# Designing an antibody against an Actinomycetes immunity protein domain

How can an antibody grip a helix on which acidic, basic and oily side chains lie close together? Each charge needs a suitable partner, while the leucines between them need nonpolar cover. That is the problem posed by this site on an Immunity protein 35 domain-containing protein from Actinomycetes.

Target sequence: MTQDELELDMRRLNLPTFAYSLGSDRDEAYCLTHEADGWHVYYSERGNRNSEEVFSTEAAACARLRERVLSDGAVRQWMSGHGNP

Starting antibody Fv: VH: QVQLLQGGAGLLKPSETLSLTCAVYGGSISDYYWSWIRQPPGKGLEWIGEINPFGITHYNPSLESRISISVDTSKNQVFLRVRFVTAADTAVYFCSGLSFSSERNPLLNIWGQGTMVTVSS VL: DIVMTQSPLSLPVTPGEPASISCRSSQSLRNSRGRNSLVWYLQKPGQAPHLLIYLNSKRASGVPGRFSGSGSGTDFTLKISRVEVEDVGVYYCMQDFQVPLTFGQGTKLEIK

This is the structural model for those sequences.
């Protein structure tokens, strides 16, 4: 899974777009960034990176970001209230 | 290789319920977007709806009140039901699966062979 | 609903020659990453459709390099650099930008 596929997947799942950020940091979101030492997956809050994981491949990072977003309790609650695309 | 085999009734009377199955072989049903698409004879393709990996459905608004898409993970099958059929529902019905790329596999889009459904006038 | 409009609807070609199929959407298909949510399918005679191109420019696994997709926003093109006999069938564009997913009318490619 590439970041472009992940964006397509997230959109078809009707996930709240405020819950994730691909390619840049965003406060109060699950983020995926490509940096010198690999692909980083973390939750951002107030300039801090929580539960940060680093992957050697884009595919592994995308799969992990997807898993973390879909497993988040607030996201799952939001999805049950808004339907899915 | 994942393969899809379609089944279900092909000839219906008006007002009956169309029930189609799509059996999934050689793969897990849970990682796919499952869609149904139909094609009236000699015409183009129409998206009926989908069920996503969360089990949430989205339907074409033109059919939404009459459509049900579901999965049975124990049987590895996808289902389509269309209530209150008319002659306008006469078409070939396809099931289709979409799986995004992984470390092991590229993006995959697989289609069943199609089931001709005829609704008598 | 996003309306997808294809042209031409019928495309007779000679093997070895290039072919070009146009698809236009009633609104932009460009997503937040700058990619276009546009898909191309080929339906060969008597068969189910099969995927050629996704995200406007990415070839599906096993699709020959002679197929390419281009365009942006509302105007998209499928090109076949050198048509082969096995390329006959009906070509459909589809948008997967928003529900409901919608197809173009189809373009029938035939050998002259």
């Amino acid at each position: 899974m590439t970041q472009d596929e992940l964006e397509l997947d997230m959109r078809r799942l009707n996930l709240p777009t405020f819950a994730y950020s691909l390619g840049s940091d965003r406060d109060e979101a699950y983020c995926l960034t490509h940096e010198a030492d690999g692909w980083h997956v973390y939750y951002s809050e107030r300039g801090n990176r929580n539960s940060e994981e680093v992957f050697s491949t884009e595919a592994a990072a995308c799969a992990r970001l997807r898993e973390r977003v879909l497993s988040d309790g607030a996201v799952r609650q939001w999805m049950s209230g808004h339907g899915n695309p | 290789q994942v393969q899809l085999l379609q089944g279900g009734a092909g000839l219906l009377k008006p007002s009956e319920t169309l029930s189609l199955t799509c059996a999934v072989y050689g793969g897990s049903i849970s990682d796919y977007y499952w869609s149904w698409i139909r094609q009236p004879p000699g015409k183009g393709l129409e998206w009926i709806g989908e069920i996503n990996p969360f089990g949430i459905t989205h339907y074409n608004p033109s059919l939404e009140s009459r459509i049900s898409i579901s999965v049975d993970t124990s049987k590895n099958q996808v289902f389509l039901r269309v209530r209150f059929v008319t002659a306008a529902d006469t078409a070939v019905y396809f099931c289709s699966g979409l799986s995004f790329s992984s470390e092991r596999n590229p993006l995959l889009n697989i289609w069943g062979q199609g089931t001709m459904v005829t609704v008598s006038s | 609903d996003i309306v997808m409009t294809q042209s031409p609807l019928s495309l007779p070609v000679t093997p070895g020659e290039p072919a070009s199929i146009s698809c236009r959407s009633s609104q932009s298909l460009r997503n937040s990453r700058g990619r276009n949510s546009l898909v191309w399918y080929l339906q060969k005679p008597g068969q189910a459709p099969h995927l050629l191109i996704y995200l406007n420019s990415k070839r599906a696994s096993g699709v020959p390099g002679r197929f390419s997709g281009s365009g942006s926003g509302t105007d998209f093109t499928l090109k076949i650099s050198r048509v082969e006999v096995e390329d006959v069938g009906v070509y459909y564009c589809m948008q997967d930008f928003q529900v409901p997913l919608t197809f173009g009318q189809g373009t029938k490619l035939e050998i002259k």

H: and L: mark the antibody's heavy and light chains, each numbered sequentially; unprefixed residues belong to the target. All structures and binding changes here are computed, not measured. Each variant is compared with the parent sequence, the best design so far.

## Variant 1

Problem: What does the framework change L:Y54R do?

Solution: It is predicted to be damaging. The tyrosine only grazes E5, and with arginine the model cannot place the antibody confidently. A nearby acid is evidently no guarantee that a positive charge will help. The parent stays.

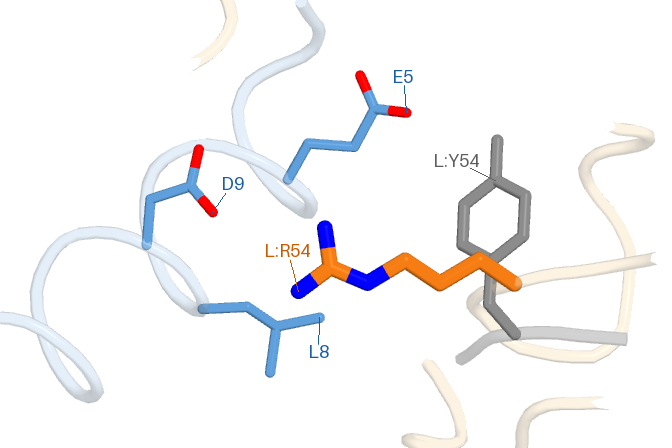
L:Y54R near E5, L8 and D9, with the old side chain gray, the new one orange and target residues blue. Each close-up shows one of several predicted models, with close polar atoms joined by dashes; the discussion ignores those that don't recur across predictions.

## Variant 2

Problem: How does H:F100V, in CDR-H3, fare?

Solution: The prediction is damaging, so the parent stands. Phenylalanine rests against M1, E5, L8 and D9, whereas valine yields no reliable pose. Valine may be too short to cover this stretch of helix.

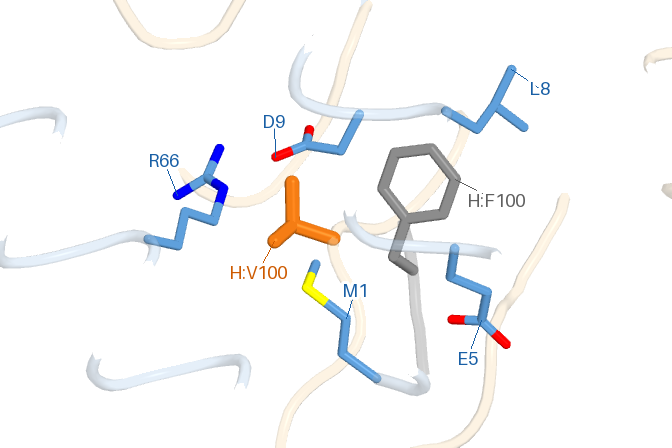
H:F100V, overlaid on the parent's pose, with M1, E5, L8, D9 and R66.

## Variant 3

Problem: What follows from H:S35Y in CDR-H1?

Solution: This change is predicted to be damaging and is dropped. Serine sits at the edge of R12's reach, and tyrosine leaves the docking uncertain. The ring could crowd the space where R12 pairs with H:E50.

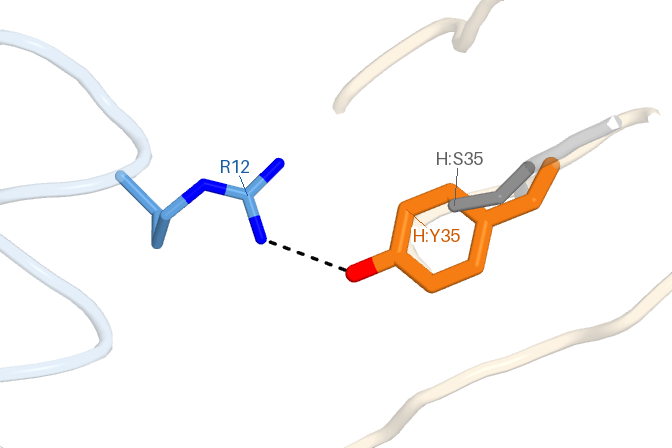
H:S35Y beside R12.

## Variant 4

Problem: What is the effect of L:N31K in CDR-L1?

Solution: It is predicted to be strongly damaging and is discarded. Asparagine brushes E7, but lysine gives no dependable complex, despite its complementary charge. Its length, or repulsion from nearby R11, may be responsible.

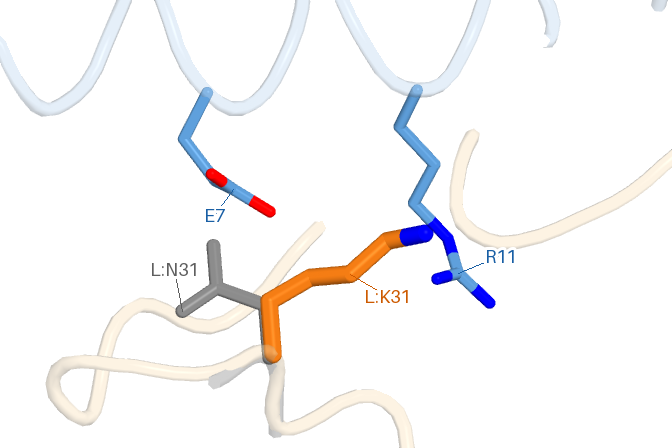
L:N31K, overlaid on the parent's pose, with E7 and R11.

## Variant 5

Problem: How does CDR-H2 respond to H:H58Y?

Solution: The change is predicted to be tolerated, with little difference. Histidine skims R12 and N84; tyrosine lies against N14 and hydrogen-bonds to it. H:I56 shifts from N84 to M79, and H:T57 gains a backbone hydrogen bond with N84. These new contacts bring no clear gain, so the parent remains.

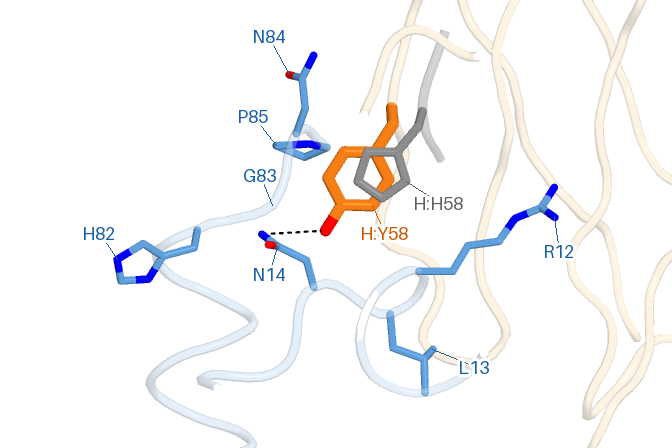
H:H58Y with R12, L13, N14 and H82 through P85.

## Variant 6

Problem: What happens with H:I56K in CDR-H2?

Solution: The model predicts a damaging change, which is not kept. Isoleucine leans on N84, near the target's C-terminus, while the lysine variant has no convincing pose. A compact nonpolar group may suit this spot better than a flexible charge.

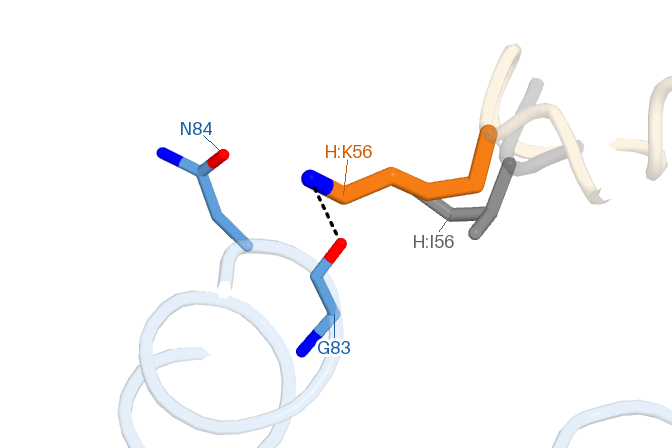
H:I56K near G83 and N84.

## Variant 7

Problem: What does L:L101P do in CDR-L3?

Solution: It is predicted to be damaging, though with some doubt, and the parent stays. Leucine makes only glancing contact with R12, and proline leaves the pose unresolved. Proline restricts the backbone and lacks an amide hydrogen, so it might distort the loop.

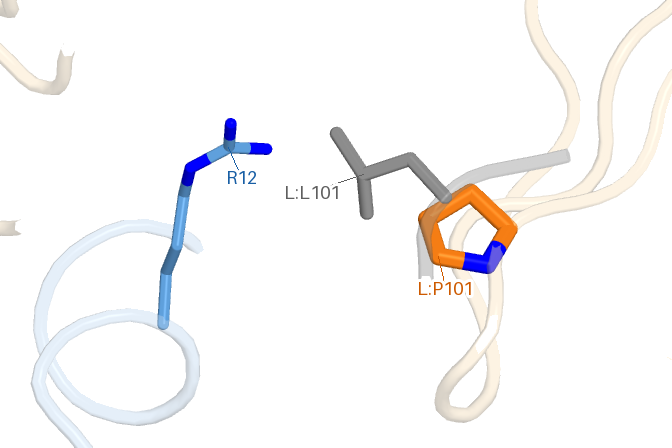
L:L101P near R12.

## Variant 8

Problem: How does H:F100K compare with the parent?

Solution: Lysine is predicted to be strongly damaging and is rejected. Phenylalanine covers M1, E5, L8 and D9; with lysine, no trustworthy arrangement emerges. Despite the flanking acids, this position seems to need nonpolar bulk against L8, which valine may also undersupply.

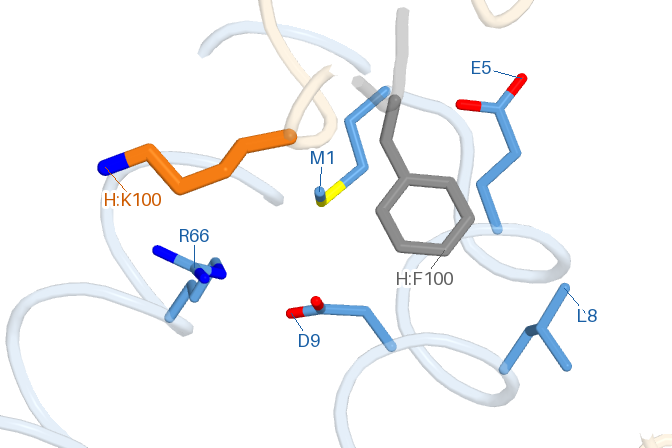
H:F100K, overlaid on the parent's pose, with M1, E5, L8, D9 and R66.

## Variant 9

Problem: What comes of H:F54L in CDR-H2?

Solution: It is predicted to be strongly advantageous. Phenylalanine touches L70 and M79; leucine keeps L70 and exchanges M79 for L13. The smaller, branched side chain probably nests better between the target's leucines, extending the patch where H:Y33 and H:N52 already meet L13. This becomes the parent sequence.

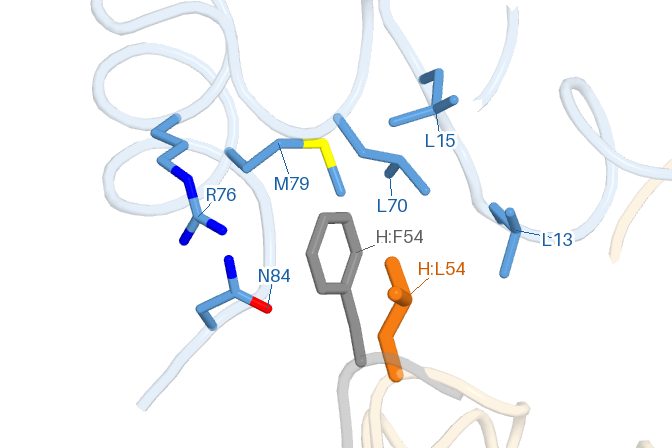
H:F54L among L13, L15, L70, R76, M79 and N84.

## Variant 10

Problem: What does L:N31T do in CDR-L1?

Solution: Threonine is predicted to be advantageous and joins the parent sequence. Asparagine now rests against E7, and threonine adds a hydrogen bond to that contact. The backbones of L:S32 and L:R33 also gain hydrogen bonds to E7. A short, neutral donor seems to let the loop close around the carboxylate, as the longer lysine may not.

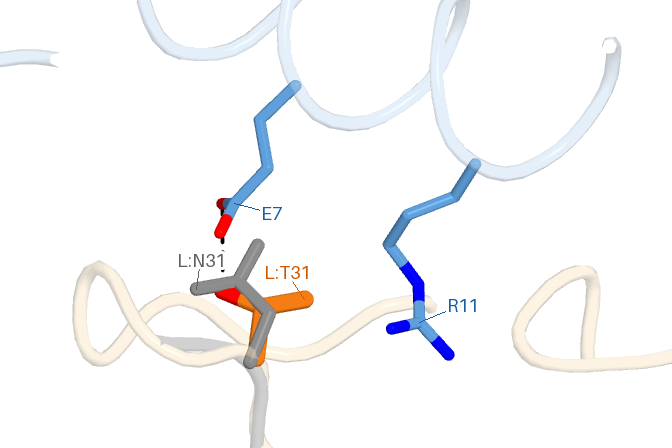
L:N31T with E7 and R11.

## Variant 11

Problem: How do H:H58Y, L:F97Y and L:P100T fare together?

Solution: The combination is predicted to be advantageous, and all three changes enter the parent sequence. H:H58 grazes R12 and G83, whereas H:Y58 contacts and hydrogen-bonds to N14. In CDR-L3, L:Y97 preserves phenylalanine's packing and backbone hydrogen bond with R11, and neither residue at L:100 steadily touches the target.

Elsewhere, H:P53 meets L13, H:L98 meets R12, and L:D96 forms a salt bridge with R12. H:S101 loses its backbone-to-backbone bond with M1, and H:E103 its hydrogen bond to T57. Better enclosure of R12 may explain the gain, but no single change can be credited; H:H58Y alone is neutral in an earlier parent.

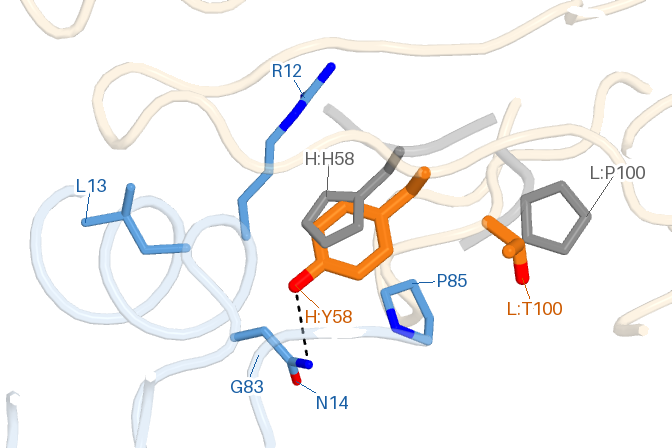
H:H58Y and L:P100T, with R12, L13, N14, G83 and P85.

## Variant 12

Problem: What is the consequence of L:L55D in CDR-L2?

Solution: Aspartate is predicted to be damaging, so the parent holds. Leucine lies against D4 and L8; aspartate instead puts a negative charge beside D4, presumably repelling it. L:R35 moves its salt bridge from D4 to E7 and touches L8, while R12 loses both H:L98 and L:D96.

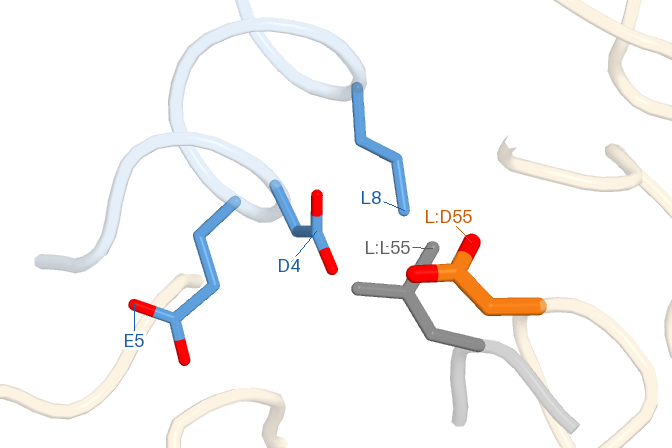
L:L55D with D4, E5 and L8.

## Variant 13

Problem: What do H:N52I, H:P106K and L:D96L do in combination?

Solution: Together they are predicted to be strongly damaging, and none is kept. H:I52 touches L13 as asparagine does. H:K106 makes a backbone hydrogen bond to E5, where proline has no steady contact. L:L96 lies against L8 and R12 but gives up the aspartate's salt bridge with R12.

H:P53 and H:L54 both lose L13. H:Y33 trades its bond to the D9 backbone for packing on D9 and a hydrogen bond to R66, and H:Y58 bonds to the L13 backbone. The lost charge pair and disturbed leucine patch are plausible causes, but the changes cannot be judged separately.

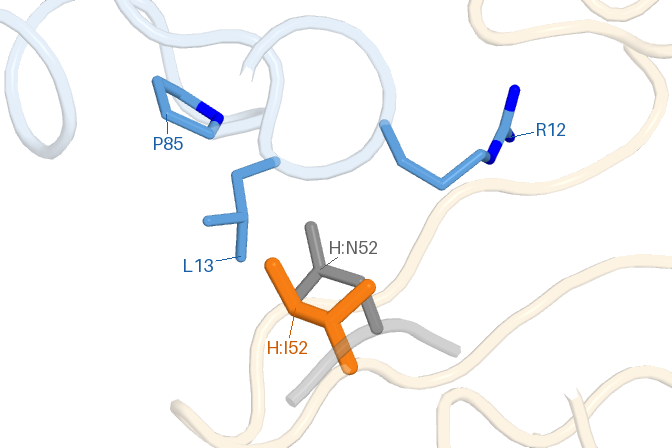
H:N52I with R12, L13 and P85.

## Variant 14

Problem: How does L:R35K, in CDR-L1, turn out?

Solution: It is predicted to be tolerated, without a gain to displace the parent. Lysine reproduces arginine's packing and salt bridge with D4, suggesting that either positive group serves. L:R33 exchanges a hydrogen bond to Q3 for a salt bridge with E7.

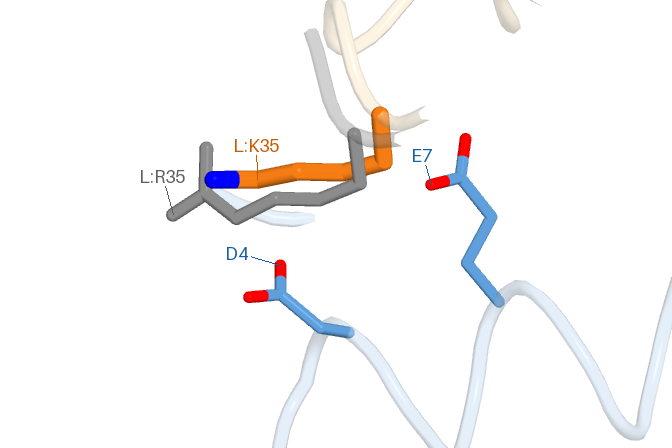
L:R35K with D4 and E7.

## Variant 15

Problem: What results from L:S32G in CDR-L1?

Solution: The prediction is that glycine is tolerated, leaving the parent in place. Serine hydrogen-bonds to E7, and glycine does so through its backbone. The hydroxyl therefore appears dispensable while the main chain can serve E7.

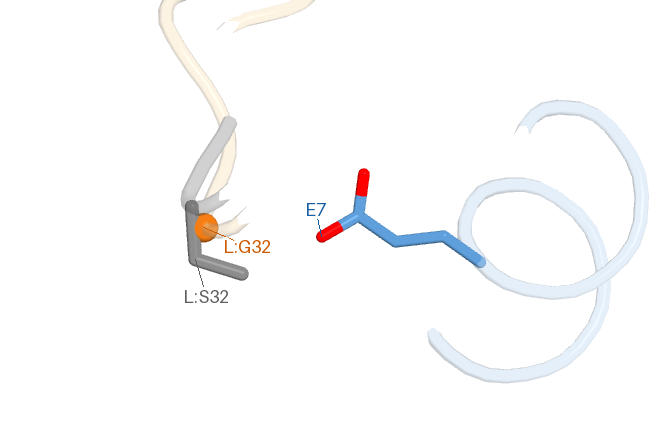
L:S32G beside E7.

## Variant 16

Problem: What does H:T57A do in CDR-H2?

Solution: Alanine is predicted to be tolerated, with essentially no effect, and is not adopted. Neither side chain makes lasting contact with the target, which fits that result. H:S101 regains its backbone bond with M1 without evident benefit.

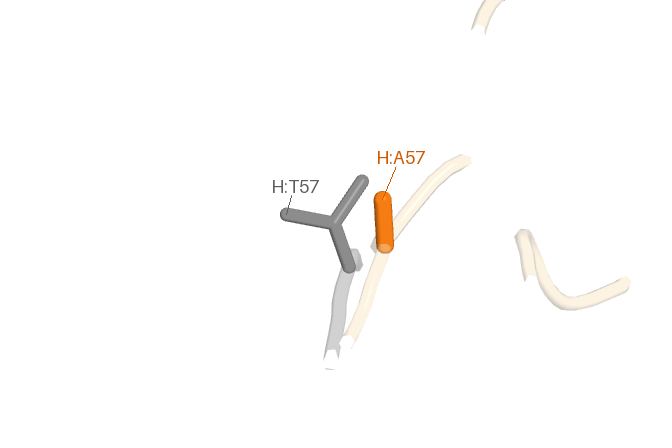
H:T57A, with no target residue close enough to draw.

## Variant 17

Problem: How does H:F100I fare in CDR-H3?

Solution: This change is predicted to be tolerated, and the parent is retained. Phenylalanine here covers L8 and D9; isoleucine covers these and E5, while H:S101 settles against M1. A ring thus seems unnecessary. Isoleucine may supply enough nonpolar bulk where valine does not, although the two are tested in different parents.

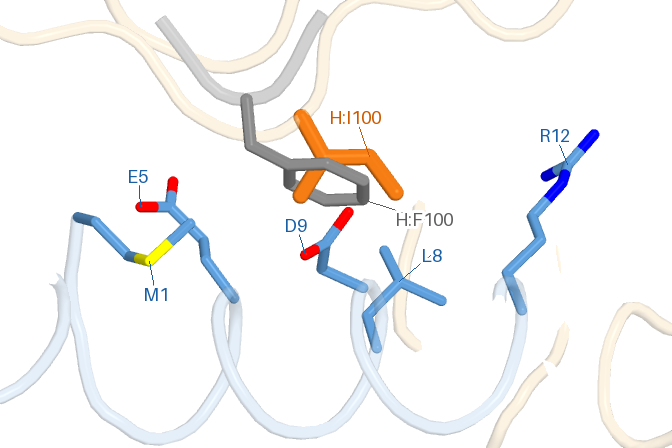
H:F100I with M1, E5, L8, D9 and R12.

## What the predictions favor

The best design is variant 11, carrying H:F54L, H:H58Y, L:N31T, L:F97Y and L:P100T. It is predicted to bind far better than the start, with a confidently modelled interface.

Final sequence: VH: QVQLLQGGAGLLKPSETLSLTCAVYGGSISDYYWSWIRQPPGKGLEWIGEINPLGITYYNPSLESRISISVDTSKNQVFLRVRFVTAADTAVYFCSGLSFSSERNPLLNIWGQGTMVTVSS VL: DIVMTQSPLSLPVTPGEPASISCRSSQSLRTSRGRNSLVWYLQKPGQAPHLLIYLNSKRASGVPGRFSGSGSGTDFTLKISRVEVEDVGVYYCMQDYQVTLTFGQGTKLEIK

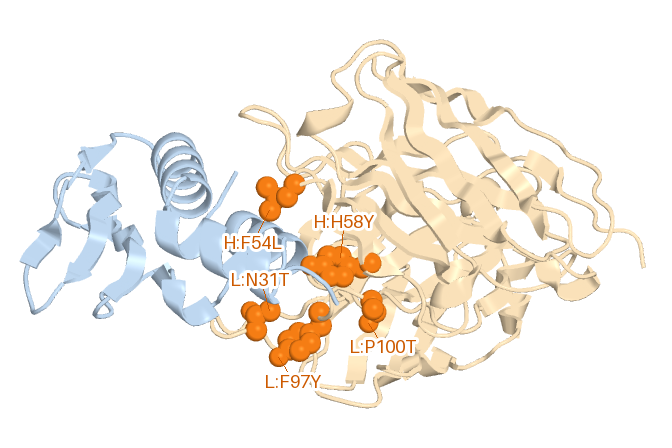
The final complex, with the target pale blue, the binder pale orange and side chains that differ from the start as orange spheres.

The target's first helix carries most of the interface. For its nonpolar surfaces, the predictions favor leucine at H:54 between L13 and L70, phenylalanine or isoleucine at H:100 over L8, and leucine at L:55 against D4 and L8.

For its charges, they favor a short hydrogen-bond donor at L:31 for E7, supported by the loop backbone, and arginine or lysine at L:35 for D4, which also pairs with L:R33 and L:K58. The best design surrounds R12 with the acids H:E50 and L:D96. It also places tyrosines at H:33, H:58, L:54 and L:97 against D9, N14, E5 and R11, respectively. L:32 and H:57 accept smaller residues.

The predictions disfavor lysine at H:56, H:100 or L:31, arginine at L:54, aspartate at L:55, valine at H:100, tyrosine at H:35 and probably proline at L:101. Above all, they warn against adding a positive charge merely because a target acid is nearby.